# Side-chain replacements in a minibinder against a 23S rRNA methyltransferase

The target, a Xanthomonadales 23S rRNA methyltransferase or possibly one domain of it: MLLDDAERARWLAPGMRAVDLGAAPGGWTWQMVRRSIRVVAVDNGPMDAALMDSGLVEHRREDGFRYRPAKPVDWLLCDMVEQPRRIAALMAQWFAEGRCRMALFNLKLPMKKRYDEVRLCLGLLREAGIGDLRVKHLYHDREEITVFARRG

The starting minibinder, 69 residues long: MKDIKDYSLEELIELLEEQFEGNLDSVKIEDGKIKMSGSVGSQYFEAEADAEYLEDAKKLFVGIFLALQ

Computed backbone of the complex, before any changes:
Amino acid sequence: MLLDDAERARWLAPGMRAVDLGAAPGGWTWQMVRRSIRVVAVDNGPMDAALMDSGLVEHRREDGFRYRPAKPVDWLLCDMVEQPRRIAALMAQWFAEGRCRMALFNLKLPMKKRYDEVRLCLGLLREAGIGDLRVKHLYHDREEITVFARRG
Amino acid sequence: MKDIKDYSLEELIELLEEQFEGNLDSVKIEDGKIKMSGSVGSQYFEAEADAEYLEDAKKLFVGIFLALQ
């Protein structure tokens, strides 16, 4: 479990703001909205209609690698399909530039030299000032890890 | 670091415990998952992997260890 009940209550609180890169149709966006967290959903694809009816989602049809929030947000979510080091570098950039305090994202790892790829990706994140780094890898998705990162 | 396939899970856990300089809070198998947590300086980490797929879990943990050095 990446976050316990107390952490979820503290770090996923009503009134917070999030950005969801690669958001459509809205699985992670829904997790934020149900907690009364406002989301900028960045994806060229369609968002679920019920999510859009919530009044808590702003849908932006932009390139997730180019989107920048006007003000820092509490959460960055990223499930874009891309090279893992490119995703890790983007996450590191958001932390280094103070764009977010916390992030949840997936990295799709290669079959060979997987530990080298994990090392390089997590190394980029460590250098960006992340004080809390949590990683989960499940059987049914052997090529992907889910990472939680928090500025600390 | 020698080839990861040459380590048993117990050997790898022991190595990780030694290399985190006594900052490894826990390593355990629970509900079919291998879980570890600890700190290096001010950086907290946790990792979880499916114990049924031992070789993938080893790769993840070695990668994390190398990243935190």

The target site combines a helical face (Y115, V118, R119, L122, G123 and R126) with a strand running from G131 to H137. Target loop residues M1, L2, I130 and L138 to H140 border it. Below, residues numbered above 100 are the target's, and the rest are the binder's unless stated otherwise.

All structures and binding changes are computed rather than measured, reflecting how favorable each variant's interface is predicted to be. The starting binder has no reliable placement on the target and serves as the first working design.

## 1. Q43->E

The replacement Q43->E, in the binder's third strand, is expected to hurt binding. It turns a neutral amide into a negative charge of similar size. Neither version docks convincingly, so contacts cannot explain the difference, and Q43 stays.

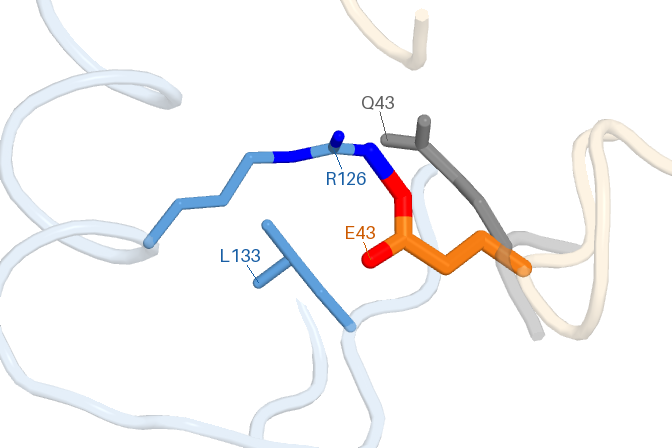
Q43->E near target R126 and L133, with the old binder laid onto the new pose, the old side chain gray, the new one orange and target residues blue. In every panel, a dashed line is a polar contact in that particular model; some don't hold up in repeat predictions, and the text doesn't count them.

## 2. K59->E

Reversing a charge in the binder's second helix, K59->E, is expected to help greatly. The binder now takes a well-defined position, with E59 lying against target R114 and Y115 and hydrogen bonding to their backbone. A carboxylate can accept bonds from backbone amides, and it probably suits the neighboring arginine better than a positive lysine does. This variant becomes the working design.

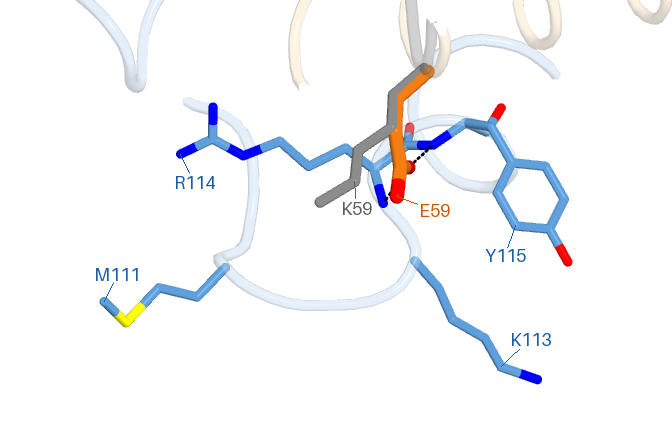
K59->E beside target M111, K113, R114 and Y115.

## 3. K33->E/Q43->I/G63->N

Together, K33->E/Q43->I/G63->N are expected to hurt badly. In the working design, K33 of the second strand makes no lasting target contact, Q43 hydrogen bonds to R126 and the I130 backbone, and G63 of the second helix grazes Y115, V118 and R119. The variant cannot be placed reliably. Asparagine may crowd the target helix, but its effect is not isolated.

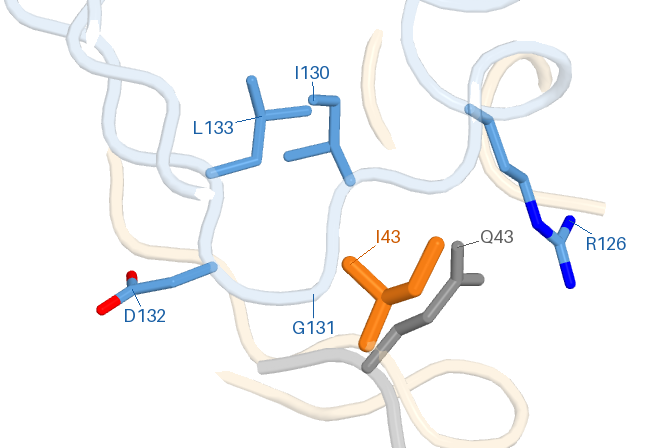
Q43->I overlaid on the earlier pose, near target R126 and I130 to L133.

## 4. Q43->E/Y44->R/E48->K

The third-strand variant Q43->E/Y44->R/E48->K is expected to hurt severely. Beforehand, Q43 bonds to R126 and the strand pairs with the target's through backbone hydrogen bonds, Y44 with G131 and L133, and E48 with V135 and H137. Afterward, no dependable pose remains. Lysine at 48 may repel target K136, against which E48 rests, though any of the replacements could contribute.

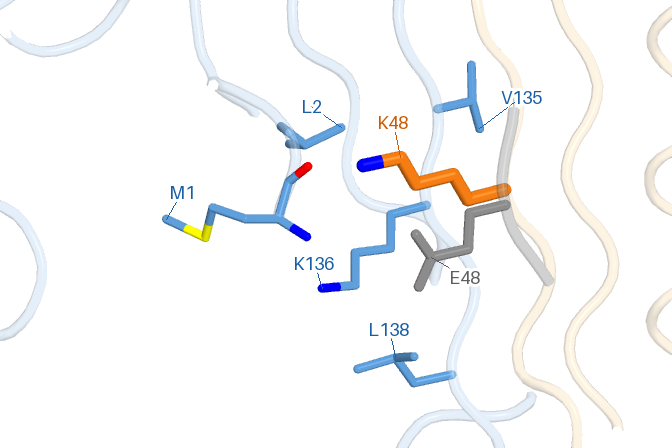
E48->K overlaid on the earlier pose, with target M1, L2, V135, K136 and L138.

## 5. D50->G/D56->S/Q69->L

Combining D50->G/D56->S/Q69->L is expected to hurt considerably. D56, in the second helix, forms salt bridges with target R114 and R142, while strand residue D50 lies against Y139 and the terminal Q69 brushes R126. The variant's placement is uncertain. Losing negative charge beside the arginines is one plausible cause, and loosening the strand with glycine is another.

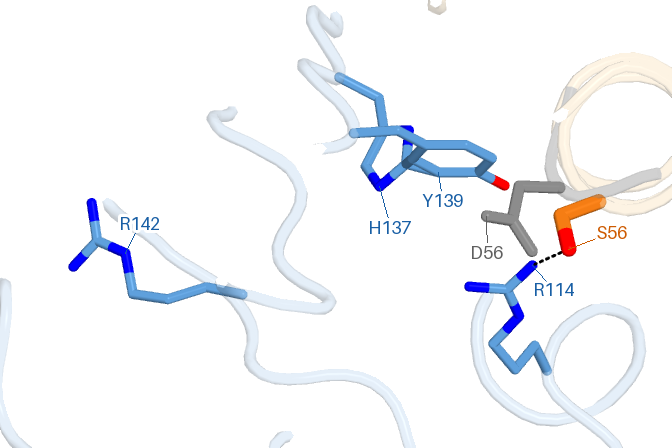
D56->S among target R114, H137, Y139 and R142.

## 6. Q43->F/E59->S/L68->A

Q43->F/E59->S/L68->A is expected to hurt by a wide margin. F43 lies against R126, G131 and L133 but lacks glutamine's hydrogen bonds. S59 still touches R114 without bonding to the target backbone. At the end of the second helix, A68 only skims R126, to which the L68 backbone bonds in the working design. L60 also loses contact with V118, so the damage may be spread over several positions.

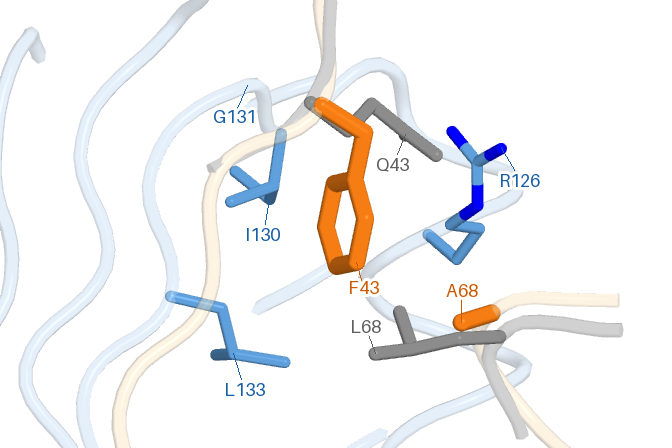
Q43->F and L68->A near target R126, I130, G131 and L133.

## 7. F45->V/A49->R/Q69->K

The replacements F45->V/A49->R/Q69->K are expected to hurt greatly. The original residues make only glancing contact, F45 and A49 from the third strand with L133 and H137 respectively, and Q69 with R126. The variant nevertheless has no settled pose. Added positive charge may suit this arginine-rich site poorly, or the smaller valine may weaken the binder's own packing.

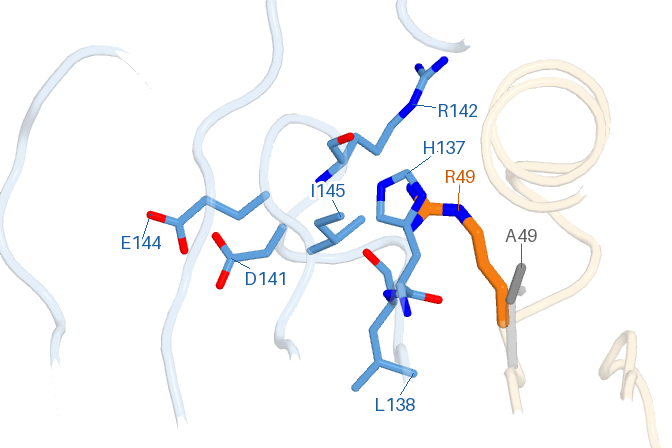
A49->R overlaid on the earlier pose, near target H137, L138, D141 and R142.

## 8. F45->Y

Adding a single hydroxyl through F45->Y is expected to hurt sharply. F45 scarcely reaches target L133, yet with tyrosine the binder no longer docks convincingly. So faint a contact does not explain the result. The ring may occupy a nonpolar space that tolerates a hydroxyl poorly.

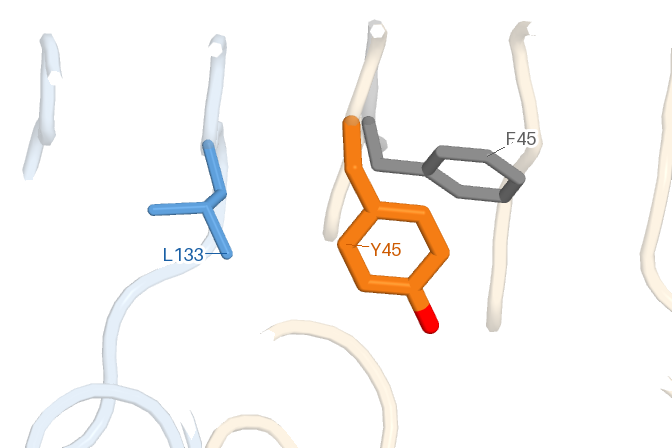
F45->Y overlaid on the earlier pose beside target L133.

## 9. D56->E/G63->E/L68->A

In the second helix, D56->E/G63->E/L68->A is expected to hurt heavily. The defined pose disappears, along with the D56 salt bridges and the L68 backbone bond to R126. Position 56 keeps its charge but grows longer, position 68 loses nonpolar bulk, and position 63 gains a charged side chain facing Y115, V118 and R119. Their separate costs are unknown.

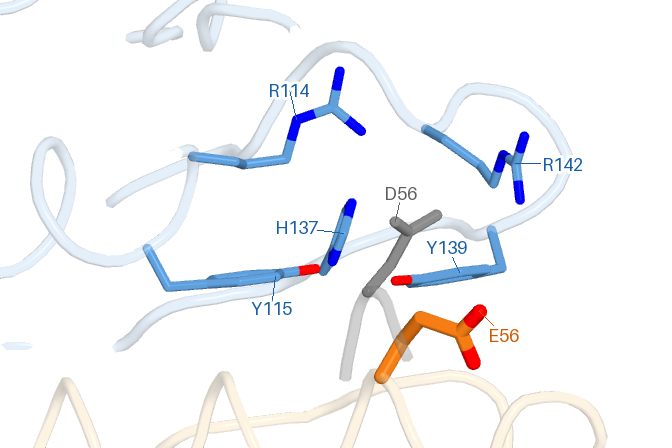
D56->E with target R114, Y115, H137, Y139 and R142.

## 10. E59->M/V62->Y/G63->V

The variant E59->M/V62->Y/G63->V is expected to hurt substantially. V63 presses against Y115 and V118, but M59 touches Y115 without glutamate's hydrogen bonds, and Y62 loses the contact valine makes with that ring. The I4 contact with Y115, the Q43 bond to R126 and the D56 salt bridge with R114 also go. Bulkier side chains may keep the second helix from seating properly.

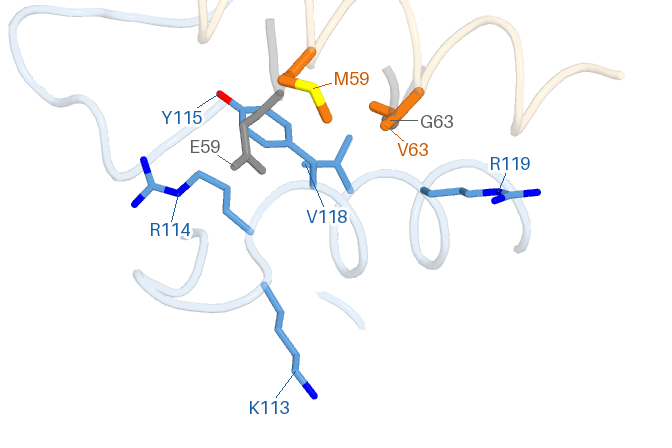
E59->M and G63->V facing target K113, R114, Y115, V118 and R119.

## 11. G63->L

On its own, G63->L is expected to hurt severely. Glycine sits just within reach of Y115, V118 and R119, whereas leucine leaves the binder without a reliable placement. The two helices probably approach too closely here for a large side chain, even a nonpolar one. The working design still carries only K59->E.

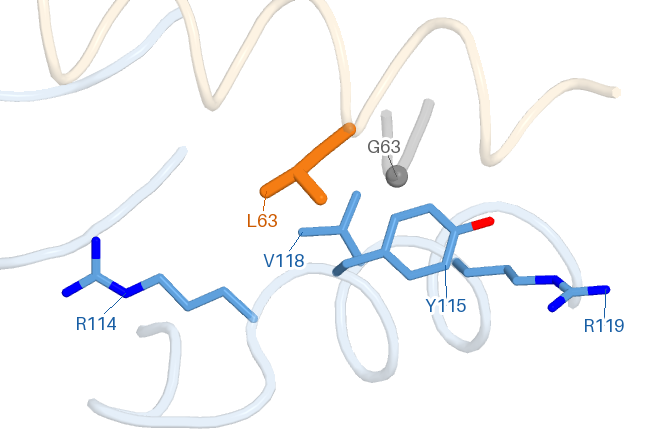
G63->L opposite target R114, Y115, V118 and R119.

## 12. Q43->I

The single replacement Q43->I is expected to help. Isoleucine gives up the hydrogen bonds to R126 and the I130 backbone, but stays against R126 and also contacts G131. Its branched side chain favors strand geometry and can cover the nonpolar part of the arginine, which may outweigh the lost bonds. I43 joins the working design. This result also suggests that the loss in variant 3 involves K33->E or G63->N.

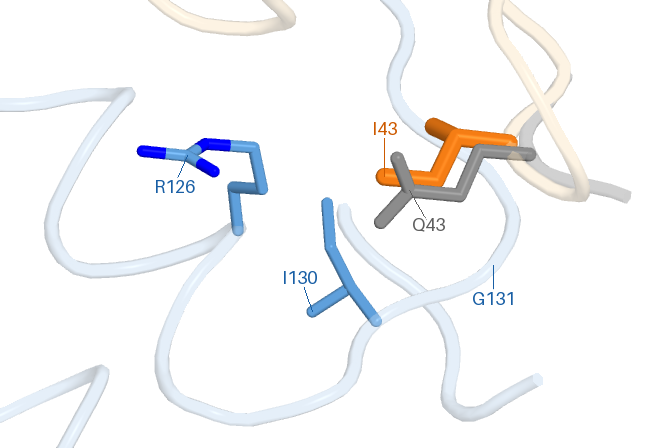
Q43->I beside target R126, I130 and G131.

## 13. E48->Y

Placing an aromatic ring in the third strand, E48->Y, is expected to hurt greatly. In the working design, E48 pairs with the backbone of V135 and H137 and forms a salt bridge with K136. With tyrosine, the pose becomes uncertain. Tyrosine could make the same backbone bonds, so the lost charge or added bulk is the likelier cause. A preference for an acid also fits variant 4.

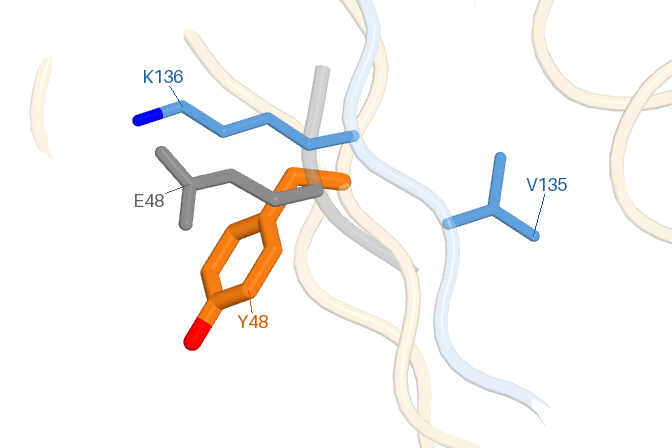
E48->Y overlaid on the earlier pose, next to target V135 and K136.

## 14. D56->E/G63->S/I64->V

As a set, D56->E/G63->S/I64->V is expected to hurt badly. Beforehand, D56 bridges to R114 and R142, G63 skims the target helix and I64 rests on V135. The variant has no trustworthy pose. Both variants containing E56 fare poorly, hinting that the acid's length matters, but both also put a polar group at 63, and here valine trims the surface available to V135.

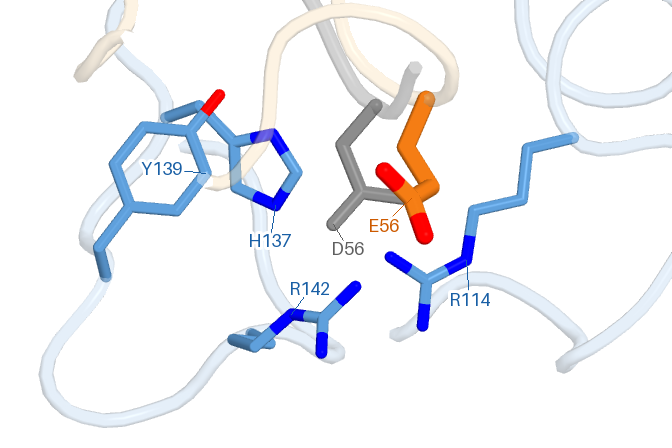
D56->E overlaid on the earlier pose, among target R114, H137, Y139 and R142.

## 15. I13->A/K33->I/G63->A

Together, I13->A/K33->I/G63->A are expected to help. Positions 13, in the first helix, and 33 make no lasting target contact before or after. A63 fits against Y115, V118 and R119, which glycine only grazes. Nearby, D56 gains a hydrogen bond to Y115 and L60 meets that ring, while D56 loses its R114 salt bridge and H137 contact, and E59 its bond to the R114 backbone.

A methyl group plausibly fills a gap too tight for leucine, although no variant isolates this replacement. All three enter the working design.

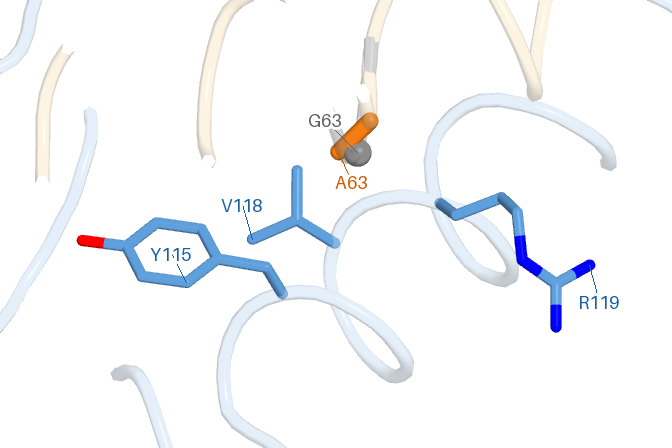
G63->A facing target Y115, V118 and R119.

## 16. L68->S

Near the binder's C terminus, L68->S is expected to hurt considerably. Serine keeps the backbone hydrogen bond to R126 but loses leucine's packing against R126 and L133. The binder shifts, making new contacts such as I33 with Y139 and Y44 with target L2, while the backbone bonds from Y44 to G131 and from E46 to L133 break. Leucine's nonpolar bulk appears to steady this end of the strand pairing, and it is retained.

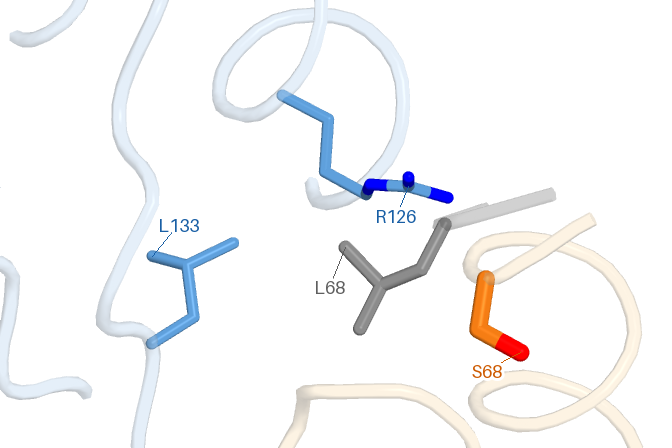
L68->S beside target R126 and L133.

## 17. L16->S

L16->S, in the first helix, is expected to hurt sharply. Neither residue makes steady contact with the target, yet E46 loses its salt bridge with R134 and D56 its hold on Y115, while L60 gains a contact with H137. The effect is presumably indirect, with leucine supporting the fold that positions the binding strand and helix.

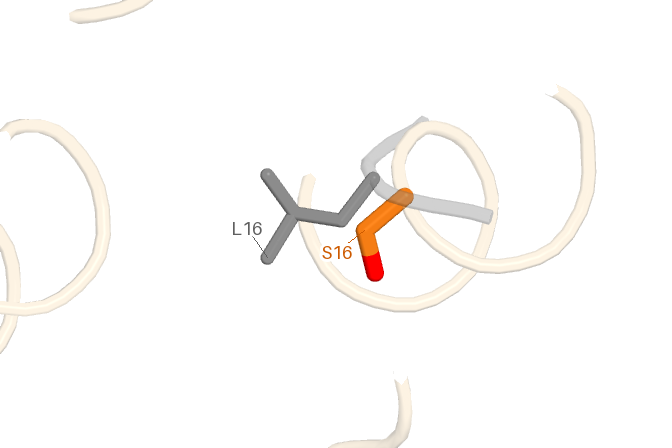
L16->S, with no target residue close enough to be drawn.

## 18. S42->D

The loop replacement S42->D is expected to leave binding about the same. Serine and aspartate each just brush target G131, suggesting that this position is too peripheral for the added charge to matter. The working design keeps S42.

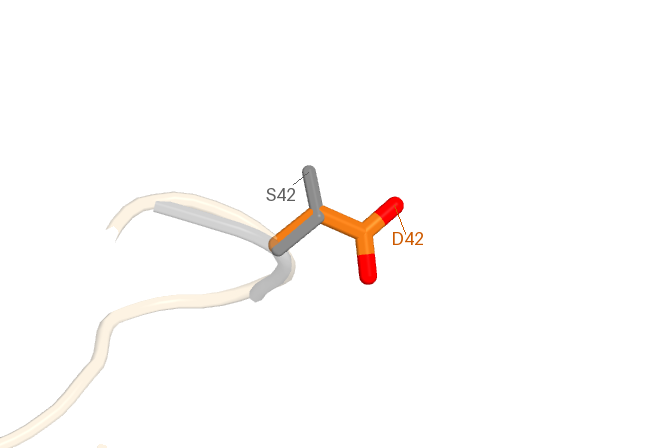
S42->D, with no target residue near enough to appear.

## 19. Y44->L

In the third strand, Y44->L is expected neither to help nor to hurt appreciably. Leucine makes the same backbone hydrogen bonds with G131 and L133 as tyrosine, so this position seems to contribute mainly through its backbone. Y44 is kept.

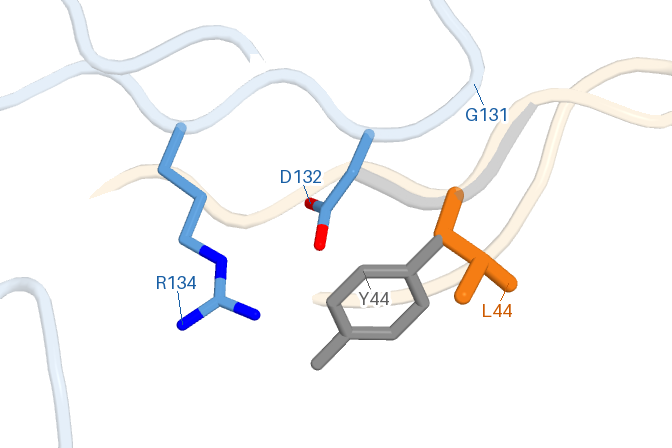
Y44->L alongside target G131, D132 and R134.

## The final design and what the target favors

The best design is variant 15, which carries I13->A/K33->I/Q43->I/K59->E/G63->A. It has a confidently modelled interface and is predicted to bind far better than the starting binder.

Its sequence: MKDIKDYSLEELAELLEEQFEGNLDSVKIEDGIIKMSGSVGSIYFEAEADAEYLEDAKELFVAIFLALQ

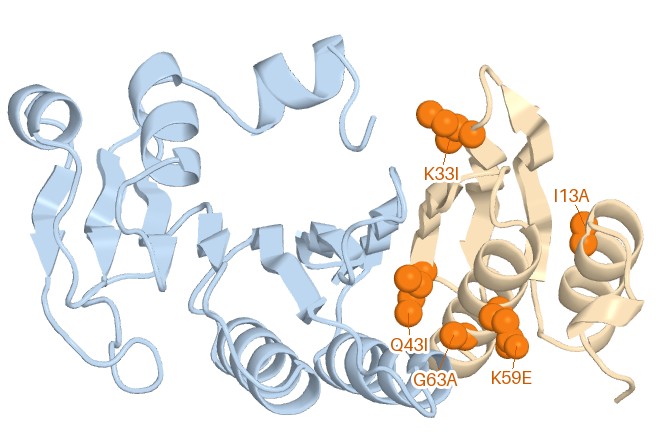
The final complex, with the target pale blue, the binder pale orange and side chains that differ from the start shown as orange spheres.

The predictions favor a binder strand that pairs with target G131 to H137 through the backbones of positions 44, 46, 48 and 50. Glutamates at 46 and 48 complement the nearby R134 and K136, and position 44 accepts tyrosine or leucine. Isoleucine is preferred at 43, against R126 and G131.

Alongside the strand, they favor a helix lying close to the target's helical face. Glutamate at 59, beside Y115, gives the largest predicted gain, and D56 hydrogen bonds to the same tyrosine. Position 63 needs to be small, with alanine present in the best combination. Nonpolar L60 and I64 cover V135, L66 and A67 meet R119, and L68 supplies bulk against R126 and L133.

The predictions disfavor lysine at 59, a large residue at 63, tyrosine at 48 and serine at 68. Combined replacements also suggest, less firmly, avoiding polar side chains at 63 and extra positive charge along the strand. L16 and F45 are best preserved: although they make little or no target contact, a more polar residue at either is expected to hurt greatly.